# A helical minibinder on the strands of a bacterial pleckstrin homology domain

The binder covered a patch of β-strands and an adjoining loop on a bacterial pleckstrin homology domain-containing protein from Bacillaceae. Aromatic and aliphatic side chains shared this surface with a lysine and exposed backbone groups.

Target sequence: MKRISSQSYFTVKRRIEWNKQYSVEVQHSLDLFEDKIVTSSQSFFLKDVFDLSYKPFSTGTGILYLHTNQGVFPFQIQSNPQDFIEAFRVLK

Starting minibinder, 65 residues: DEERRFFRRYVRSLLDMAAQEEPDFTEEERRRLREEAERVWDSNGHDLRAARQAVFDLVLSYLEE

The predicted pose of the binder on its target:
């Protein structure tokens, strides 16, 4: 199966060292195929995803939202998702 | 009717997401936004796509405060 587009996203994990807390970013990807979008933890049939939207922050990061029949799923991203969203729209 | 049930499920998921992103999101605020979402549905002529976009924008602008 051929990956058509990919969008990096991250999650934040808390770590405790020497009784101090700090955060670590863990990188993942959203991968677009003809029939699905695959995340690090789940897959969505493309037919069940009816829209993608993006909210940028001034820091250069933002949130990509997957709007699905299962609900709205947010993904924190550090790069512009325009190519990913456009590829999605071509398939729809 | 089927589209309204789908809209309500979408709104519930959207408000669940908002509660996770905003620690100060109260049950009273959740109730108010749910009621506003019903008005959004009615004012958009029962157009599911338009109503979803409008309520998403509404909730997102609330989170930006």

Every structure and outcome here was a computed view of the interface, and none was measured at the bench.

In the binder's first helix, Tyr10 lay against target Phe50, His67 and Val72 and hydrogen-bonded to the histidine. Binder Ser13 met target Gly71 and hydrogen-bonded to the Val72 backbone, while binder Met17 covered target Tyr65, Val72 and Pro74. From the third helix, Arg52 rested on target Phe50, Phe56 on target Tyr65 and His67, and Leu60 on target Lys55 and Tyr65. Binder Glu64 formed a salt bridge with that lysine. All edits were made to the binder, each on the current lead.

## The far end of helix 1

Round 1 tested Glu21Met, and predicted affinity improved over the starting design. The glutamate had only grazed target Ile63, Tyr65 and Pro74, whereas methionine settled against Pro74. A flexible, nonpolar side chain probably suited this hydrophobic patch better than a charge. Elsewhere, binder Asp57 gained a salt bridge to target Lys55, and binder Tyr10 lost its packing against target His67 but kept the hydrogen bond. Met21 was carried forward.

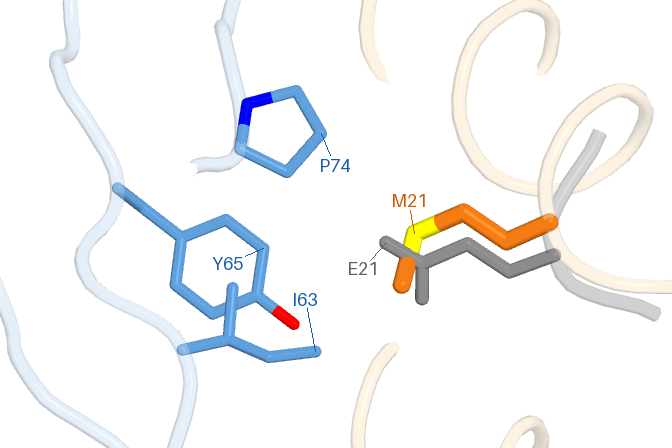
Glu21Met, with the old side chain in gray, the new one in orange, and target Ile63, Tyr65 and Pro74 in blue. These views use one predicted model apiece and draw its polar contacts as dashes; a bond that most other predictions lack is treated as absent in the text.

## The aromatic center under helices 1 and 3

Under Phe6Asp + Phe56Gln + Leu60Val, in round 2, the modelled interface became far weaker. In the current lead, binder Phe6 lay against target Phe50, while binder Phe56 and Leu60 shared target Tyr65. The variant could not be placed reliably, so its contacts were unknown. Replacing two rings with polar groups and shortening the leucine plausibly removed too much hydrophobic surface.

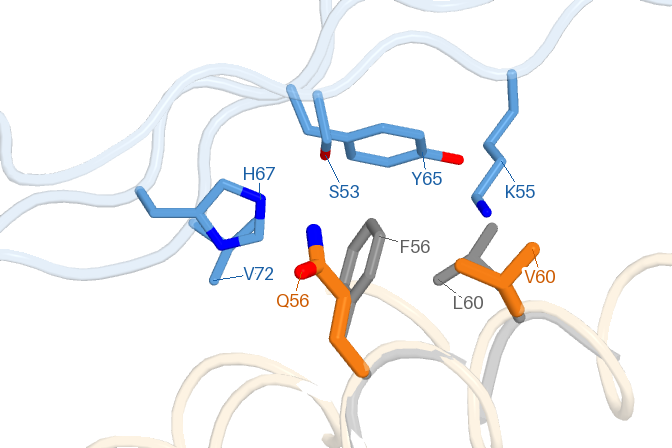
Phe56Gln + Leu60Val, laid onto the earlier pose, with target Ser53, Lys55, Tyr65, His67 and Val72.

With Met17Tyr + Asp57Glu + Leu60Met, in round 3, the complex was predicted to form far less readily. No dependable arrangement emerged. A rigid tyrosine may not have fitted where methionine had lain across target Tyr65, Val72 and Pro74, but the residues meeting target Lys55 and Tyr65 from helix 3 had changed too.

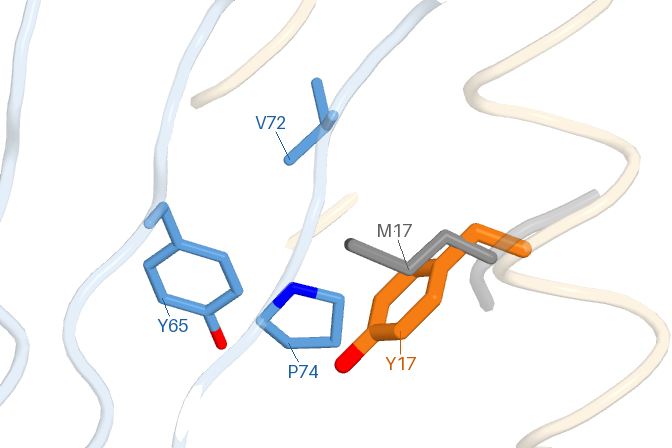
Met17Tyr beside target Tyr65, Val72 and Pro74.

Round 4 tested Phe6Trp + Phe56Tyr + Leu60Thr, and predicted affinity fell far below that of the current lead. The binder's placement was uncertain, although the side chains that had met target Phe50, Tyr65 and His67 remained aromatic. Their added bulk could have been responsible, as could the small, polar threonine replacing leucine beside target Tyr65.

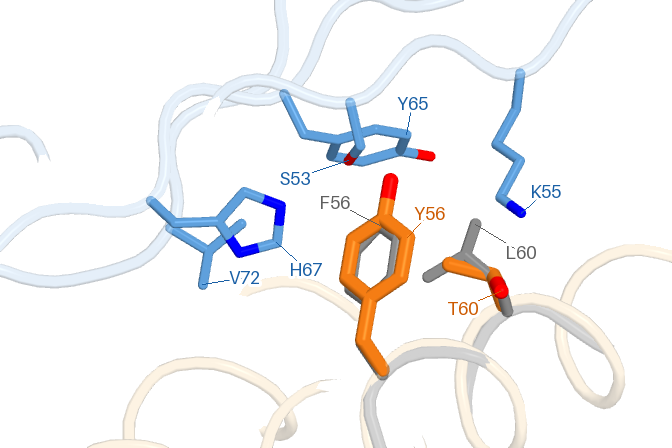
Phe56Tyr + Leu60Thr, overlaid on the earlier pose, with target Ser53, Lys55, Tyr65, His67 and Val72.

## The middle of helix 1 and the target loop

Under Arg9Lys + Tyr10Ser + Asp57Lys, in round 5, the computed interface became much weaker, with no trustworthy pose. Binder Arg9 had made no lasting contact, so the other edits were likelier causes. Serine was presumably too short to replace tyrosine at target Phe50, His67 and Val72, and Asp57Lys turned the salt-bridge partner of target Lys55 into a like charge.

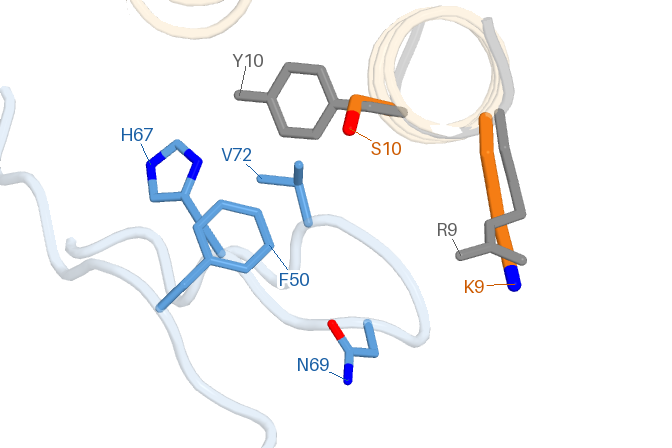
Tyr10Ser + Arg9Lys, laid onto the earlier pose, with target Phe50, His67, Asn69 and Val72.

With Tyr10Glu + Leu60Met, in round 6, the complex was expected to form far less readily, and its geometry was unresolved. Methionine preserved the nonpolar character beside target Tyr65. Glutamate was the more drastic change, putting a charge where a ring had covered target Phe50 and Val72.

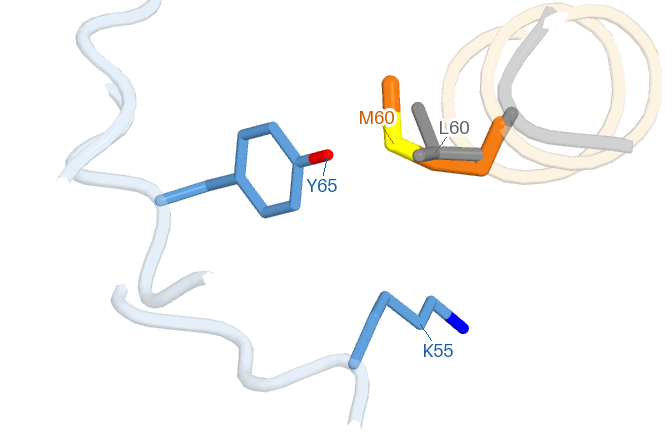
Leu60Met, superimposed on the earlier pose, with target Lys55 and Tyr65.

Round 7 tested Glu2Arg + Phe6Ile + Tyr10Asp, and predicted affinity dropped sharply. Binder Glu2 had not engaged the target, but binder Phe6 and Tyr10 had both leaned on target Phe50. Losing both rings was a plausible cause, though there was no reliable structure to check it against. The current lead still carried only Glu21Met.

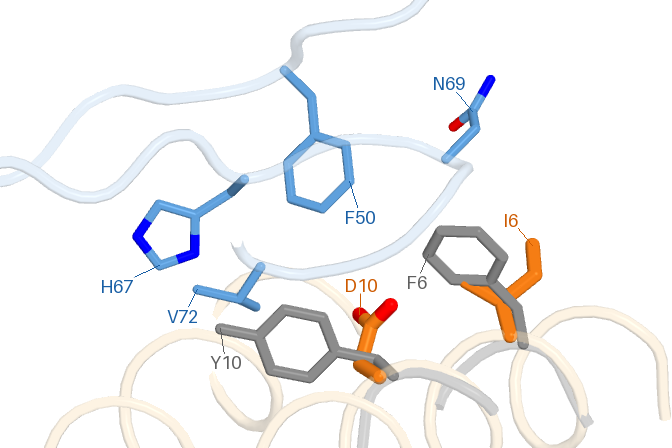
Tyr10Asp + Phe6Ile, laid onto the earlier pose, with target Phe50, His67, Asn69 and Val72.

Under Arg9Asn + Met17Ile, in round 8, the modelled interface became far stronger. Unlike arginine, binder Asn9 hydrogen-bonded to the backbone of Gln70 in the target loop. Isoleucine kept methionine's contacts with target Tyr65, Val72 and Pro74, perhaps with less flexibility to lose on binding. Binder Tyr10 regained its packing against target His67 and binder Met21 reached target Ile63, while binder Asp57 lost its salt bridge. Neither edit could be credited alone, and both were carried forward.

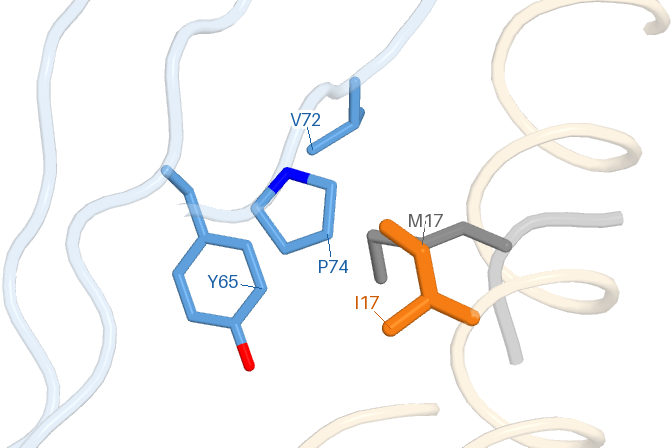
Met17Ile with target Tyr65, Val72 and Pro74.

## The strand face and its margins

With Phe6Tyr + Phe56Tyr, in round 9, the complex was predicted to form far less readily. Each edit added just a hydroxyl, yet the binder could no longer be positioned with confidence. Binder Phe6 had only brushed target Asn69, whereas binder Phe56 sat among target Lys55, Tyr65 and His67. Crowding or burying a hydroxyl at 56 seemed the likelier problem, consistent with round 4.

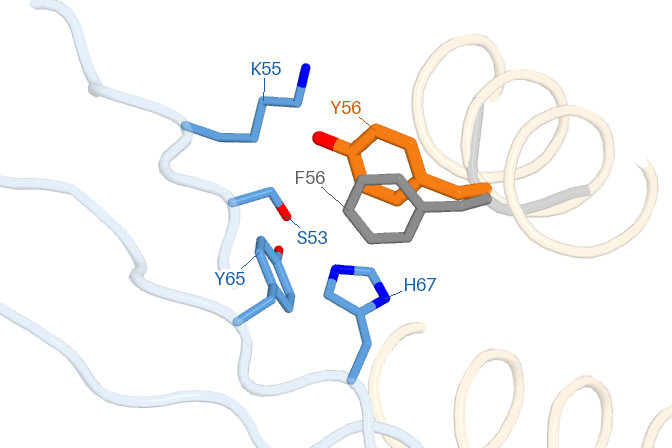
Phe56Tyr, overlaid on the earlier pose, with target Ser53, Lys55, Tyr65 and His67.

Round 10 tested Arg12Asn + Met21Phe, and predicted affinity diminished. Binder position 12 lost a glancing contact with target Gln70. Phenylalanine kept methionine's contact with target Ile63 and added Pro74 and Gln76, but binder Phe56 came away from target Lys55. The larger ring may have gained its contacts at the expense of the central fit.

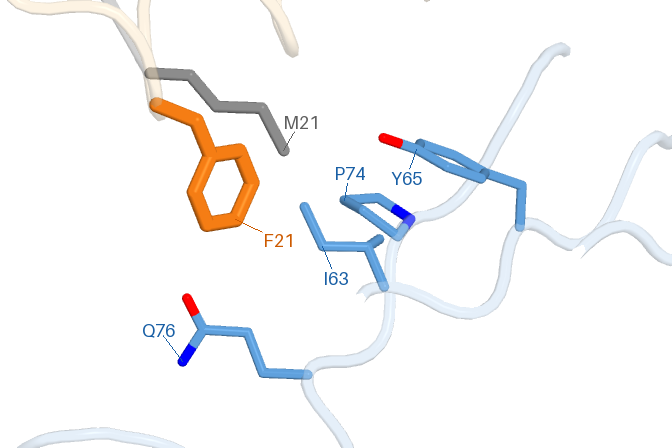
Met21Phe with target Ile63, Tyr65, Pro74 and Gln76.

Under Asn9Val + Tyr10Asn, in round 11, the computed interface became far weaker. Valine touched target Gln70, but its side chain could not hydrogen-bond to the backbone. Asparagine at 10 merely skimmed target Gly71 and Val72, giving up tyrosine's packing and its bond to target His67. Binder Ile17 also lost target Tyr65, suggesting that the disturbance spread along the helix.

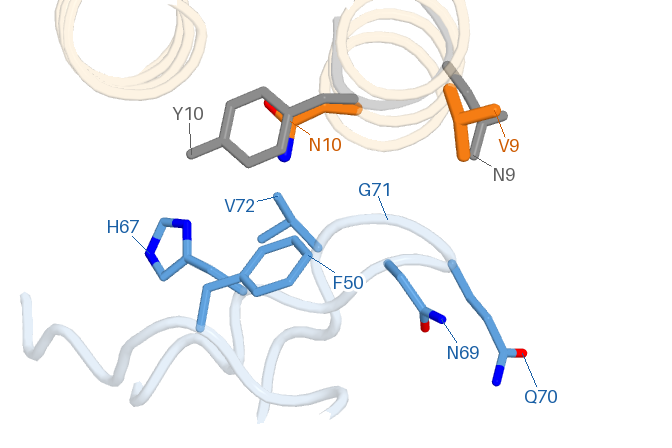
Tyr10Asn + Asn9Val with target Phe50, His67, Asn69, Gln70, Gly71 and Val72.

With Asn9Tyr + Gln53His + Phe56Asn, in round 12, the complex was expected to form much less readily, and no credible placement was found. Binder Gln53 had lacked a regular partner. The likelier costs were removing the asparagine bonded to target Gln70 and the ring spanning target Lys55, Tyr65 and His67.

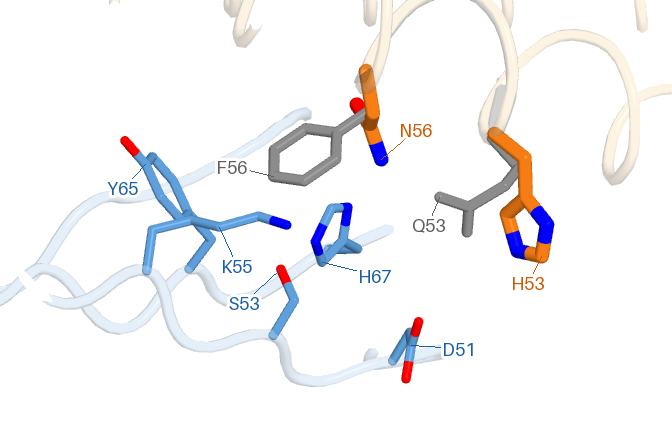
Phe56Asn + Gln53His, laid onto the earlier pose, with target Asp51, Ser53, Lys55, Tyr65 and His67.

Round 13 tested Gln20Ala + Asn44Pro + Leu60Met, and predicted affinity improved over the current lead. Methionine covered target Lys55 and Tyr65 as leucine had, and binder Phe56 gained target Ser53. Binder positions 20 and 44 had no stable target contact before or after, though alanine might have steadied helix 1 and proline its loop. All three edits were carried forward, with their shares unresolved. The result also suggested that Leu60Met had not driven the losses in rounds 3 and 6.

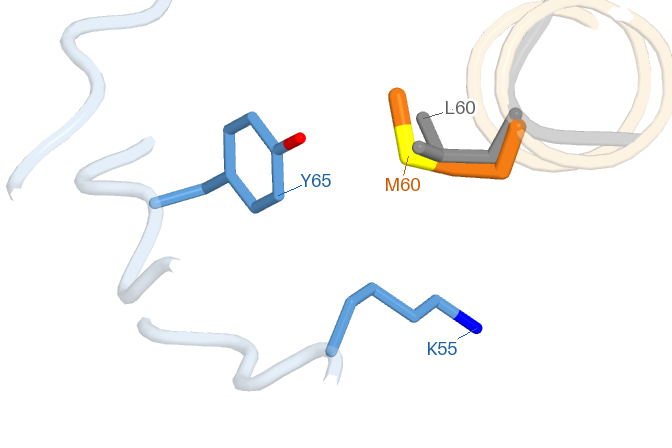
Leu60Met beside target Lys55 and Tyr65.

## The rim of the interface

Under Phe6Ile + Asp57Glu + Leu63Ile, in round 14, the modelled interface became weaker. Binder Ile6 rested on target Asn69, which phenylalanine had only grazed, and binder Glu57 gained a salt bridge to target Lys55. Binder position 63 remained unengaged. These added contacts did not explain the decline.

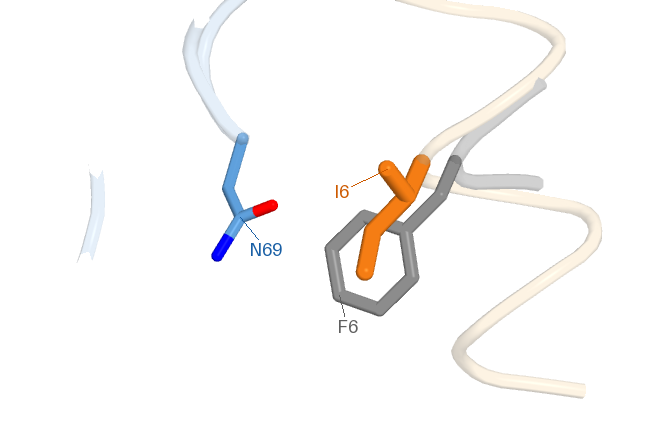
Phe6Ile beside target Asn69.

With Asp1Ser + Arg12Glu, in round 15, the complex was predicted to form about as readily as before. The binder's first residue had no target partner in either form, and position 12 lost only its light touch on target Gln70. Even a charge reversal appeared tolerable there. The current lead was kept.

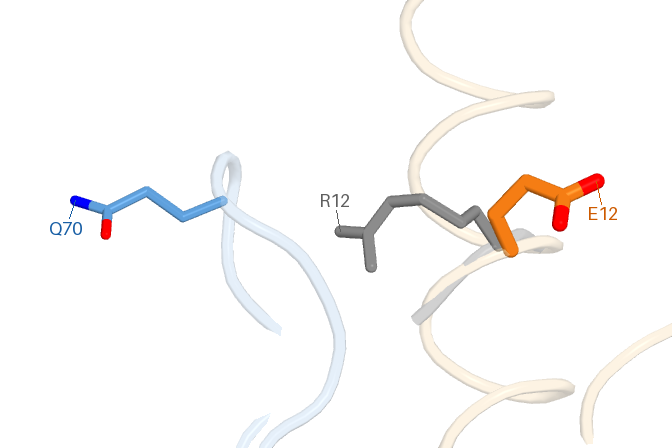
Arg12Glu near target Gln70.

Round 16 tested Phe7Asn + Glu22Lys + Leu63Ile, and predicted affinity diminished. None of these positions held the target before or after. Yet binder Asn9 lost its bond to target Gln70, binder Tyr10 left target Phe50 and binder Phe56 left target Ser53, while binder Ser13 gained packing against target Val72. The edits may have altered how the helices sat together. Leu63Ile, shared with round 14, was a suspect but was never tested alone.

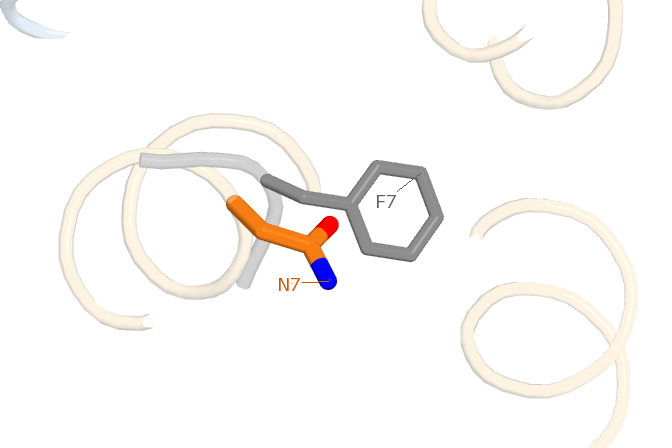
Phe7Asn, with no target residue near enough to be drawn.

## Helix 1 over target Val72

Under Tyr10Phe, in round 17, the computed interface became weaker. The ring stayed against target His67 and Val72, but the hydrogen bond to His67 and the contact with Phe50 disappeared. Binder Asn9 moved its backbone bond from target Gln70 to Asn69 while resting against Gln70, and binder Phe6 closed onto target Asn69. This single edit isolated the tyrosine hydroxyl, which probably helped orient the ring as well as supplying a bond.

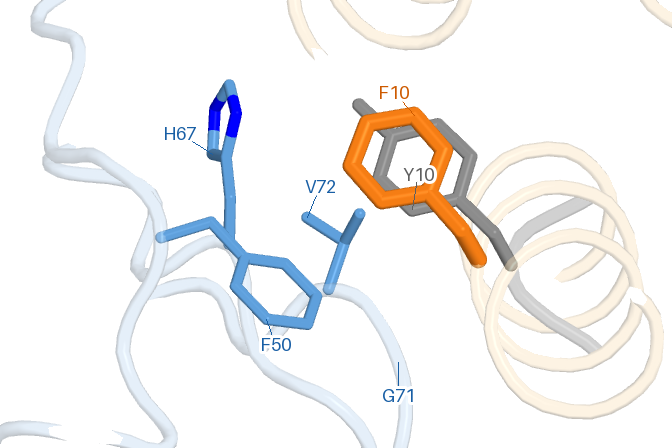
Tyr10Phe with target Phe50, His67, Gly71 and Val72.

With Ile17Leu + Pro44Tyr + Gln53Arg, in round 18, the complex was predicted to form far less readily. Leucine retained target Tyr65 and Pro74 but lost Val72. Binder position 44 stayed out of contact, and position 53 lost a faint touch on target Asp51. Along helix 1, Asn9 lost its bond to target Gln70, Tyr10 traded packing against target His67 for Gly71, and Met21 left target Ile63. A new hydrogen bond from binder Arg52 to target Asn69 did not compensate. Leucine's different branching may have shifted the helix, although removing the loop proline could also have mattered.

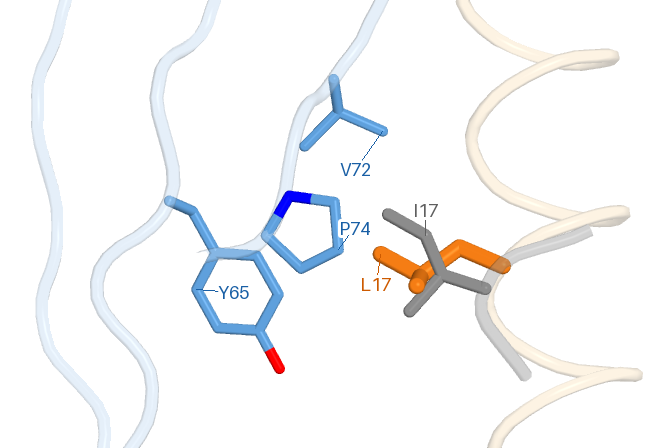
Ile17Leu with target Tyr65, Val72 and Pro74.

## The whole interface

The best design came from round 13 and carried Arg9Asn + Met17Ile + Gln20Ala + Glu21Met + Asn44Pro + Leu60Met. Its interface was modelled with confidence, and its predicted binding was far better than that of the start.

Final sequence: DEERRFFRNYVRSLLDIAAAMEPDFTEEERRRLREEAERVWDSPGHDLRAARQAVFDLVMSYLEE

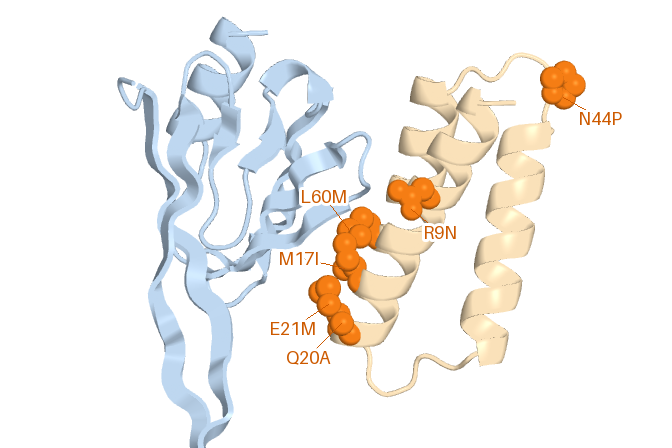
The final complex, with the target in pale blue, the binder in pale orange and the side chains that differ from the start as orange spheres.

The predictions favored a binder anchored by Tyr10, with its ring against target Phe50, His67 and Val72 and its hydroxyl bonded to His67, and by Phe56, spread over target Ser53, Lys55, Tyr65 and His67. Around these they favored medium-sized nonpolar side chains: binder Ile17 on target Tyr65, Val72 and Pro74, binder Met21 on target Ile63, and binder Met60 on target Lys55 and Tyr65. The binder's short, polar Asn9 and Ser13 bonded to the target backbone at Gln70 and Val72, and binder Arg52 flanked target Phe50, although positions 13 and 52 were never varied.

The predictions disfavored every variant that replaced binder Tyr10 or Phe56, even with a close aromatic relative, along with those carrying tyrosine or leucine at 17 or phenylalanine at 21. Most of that evidence came from combined edits. Neither a salt bridge to target Lys55 nor extra contacts at the rim guaranteed a gain, and the favored designs kept their aromatic anchors seated and their hydrogen bonds to the target intact.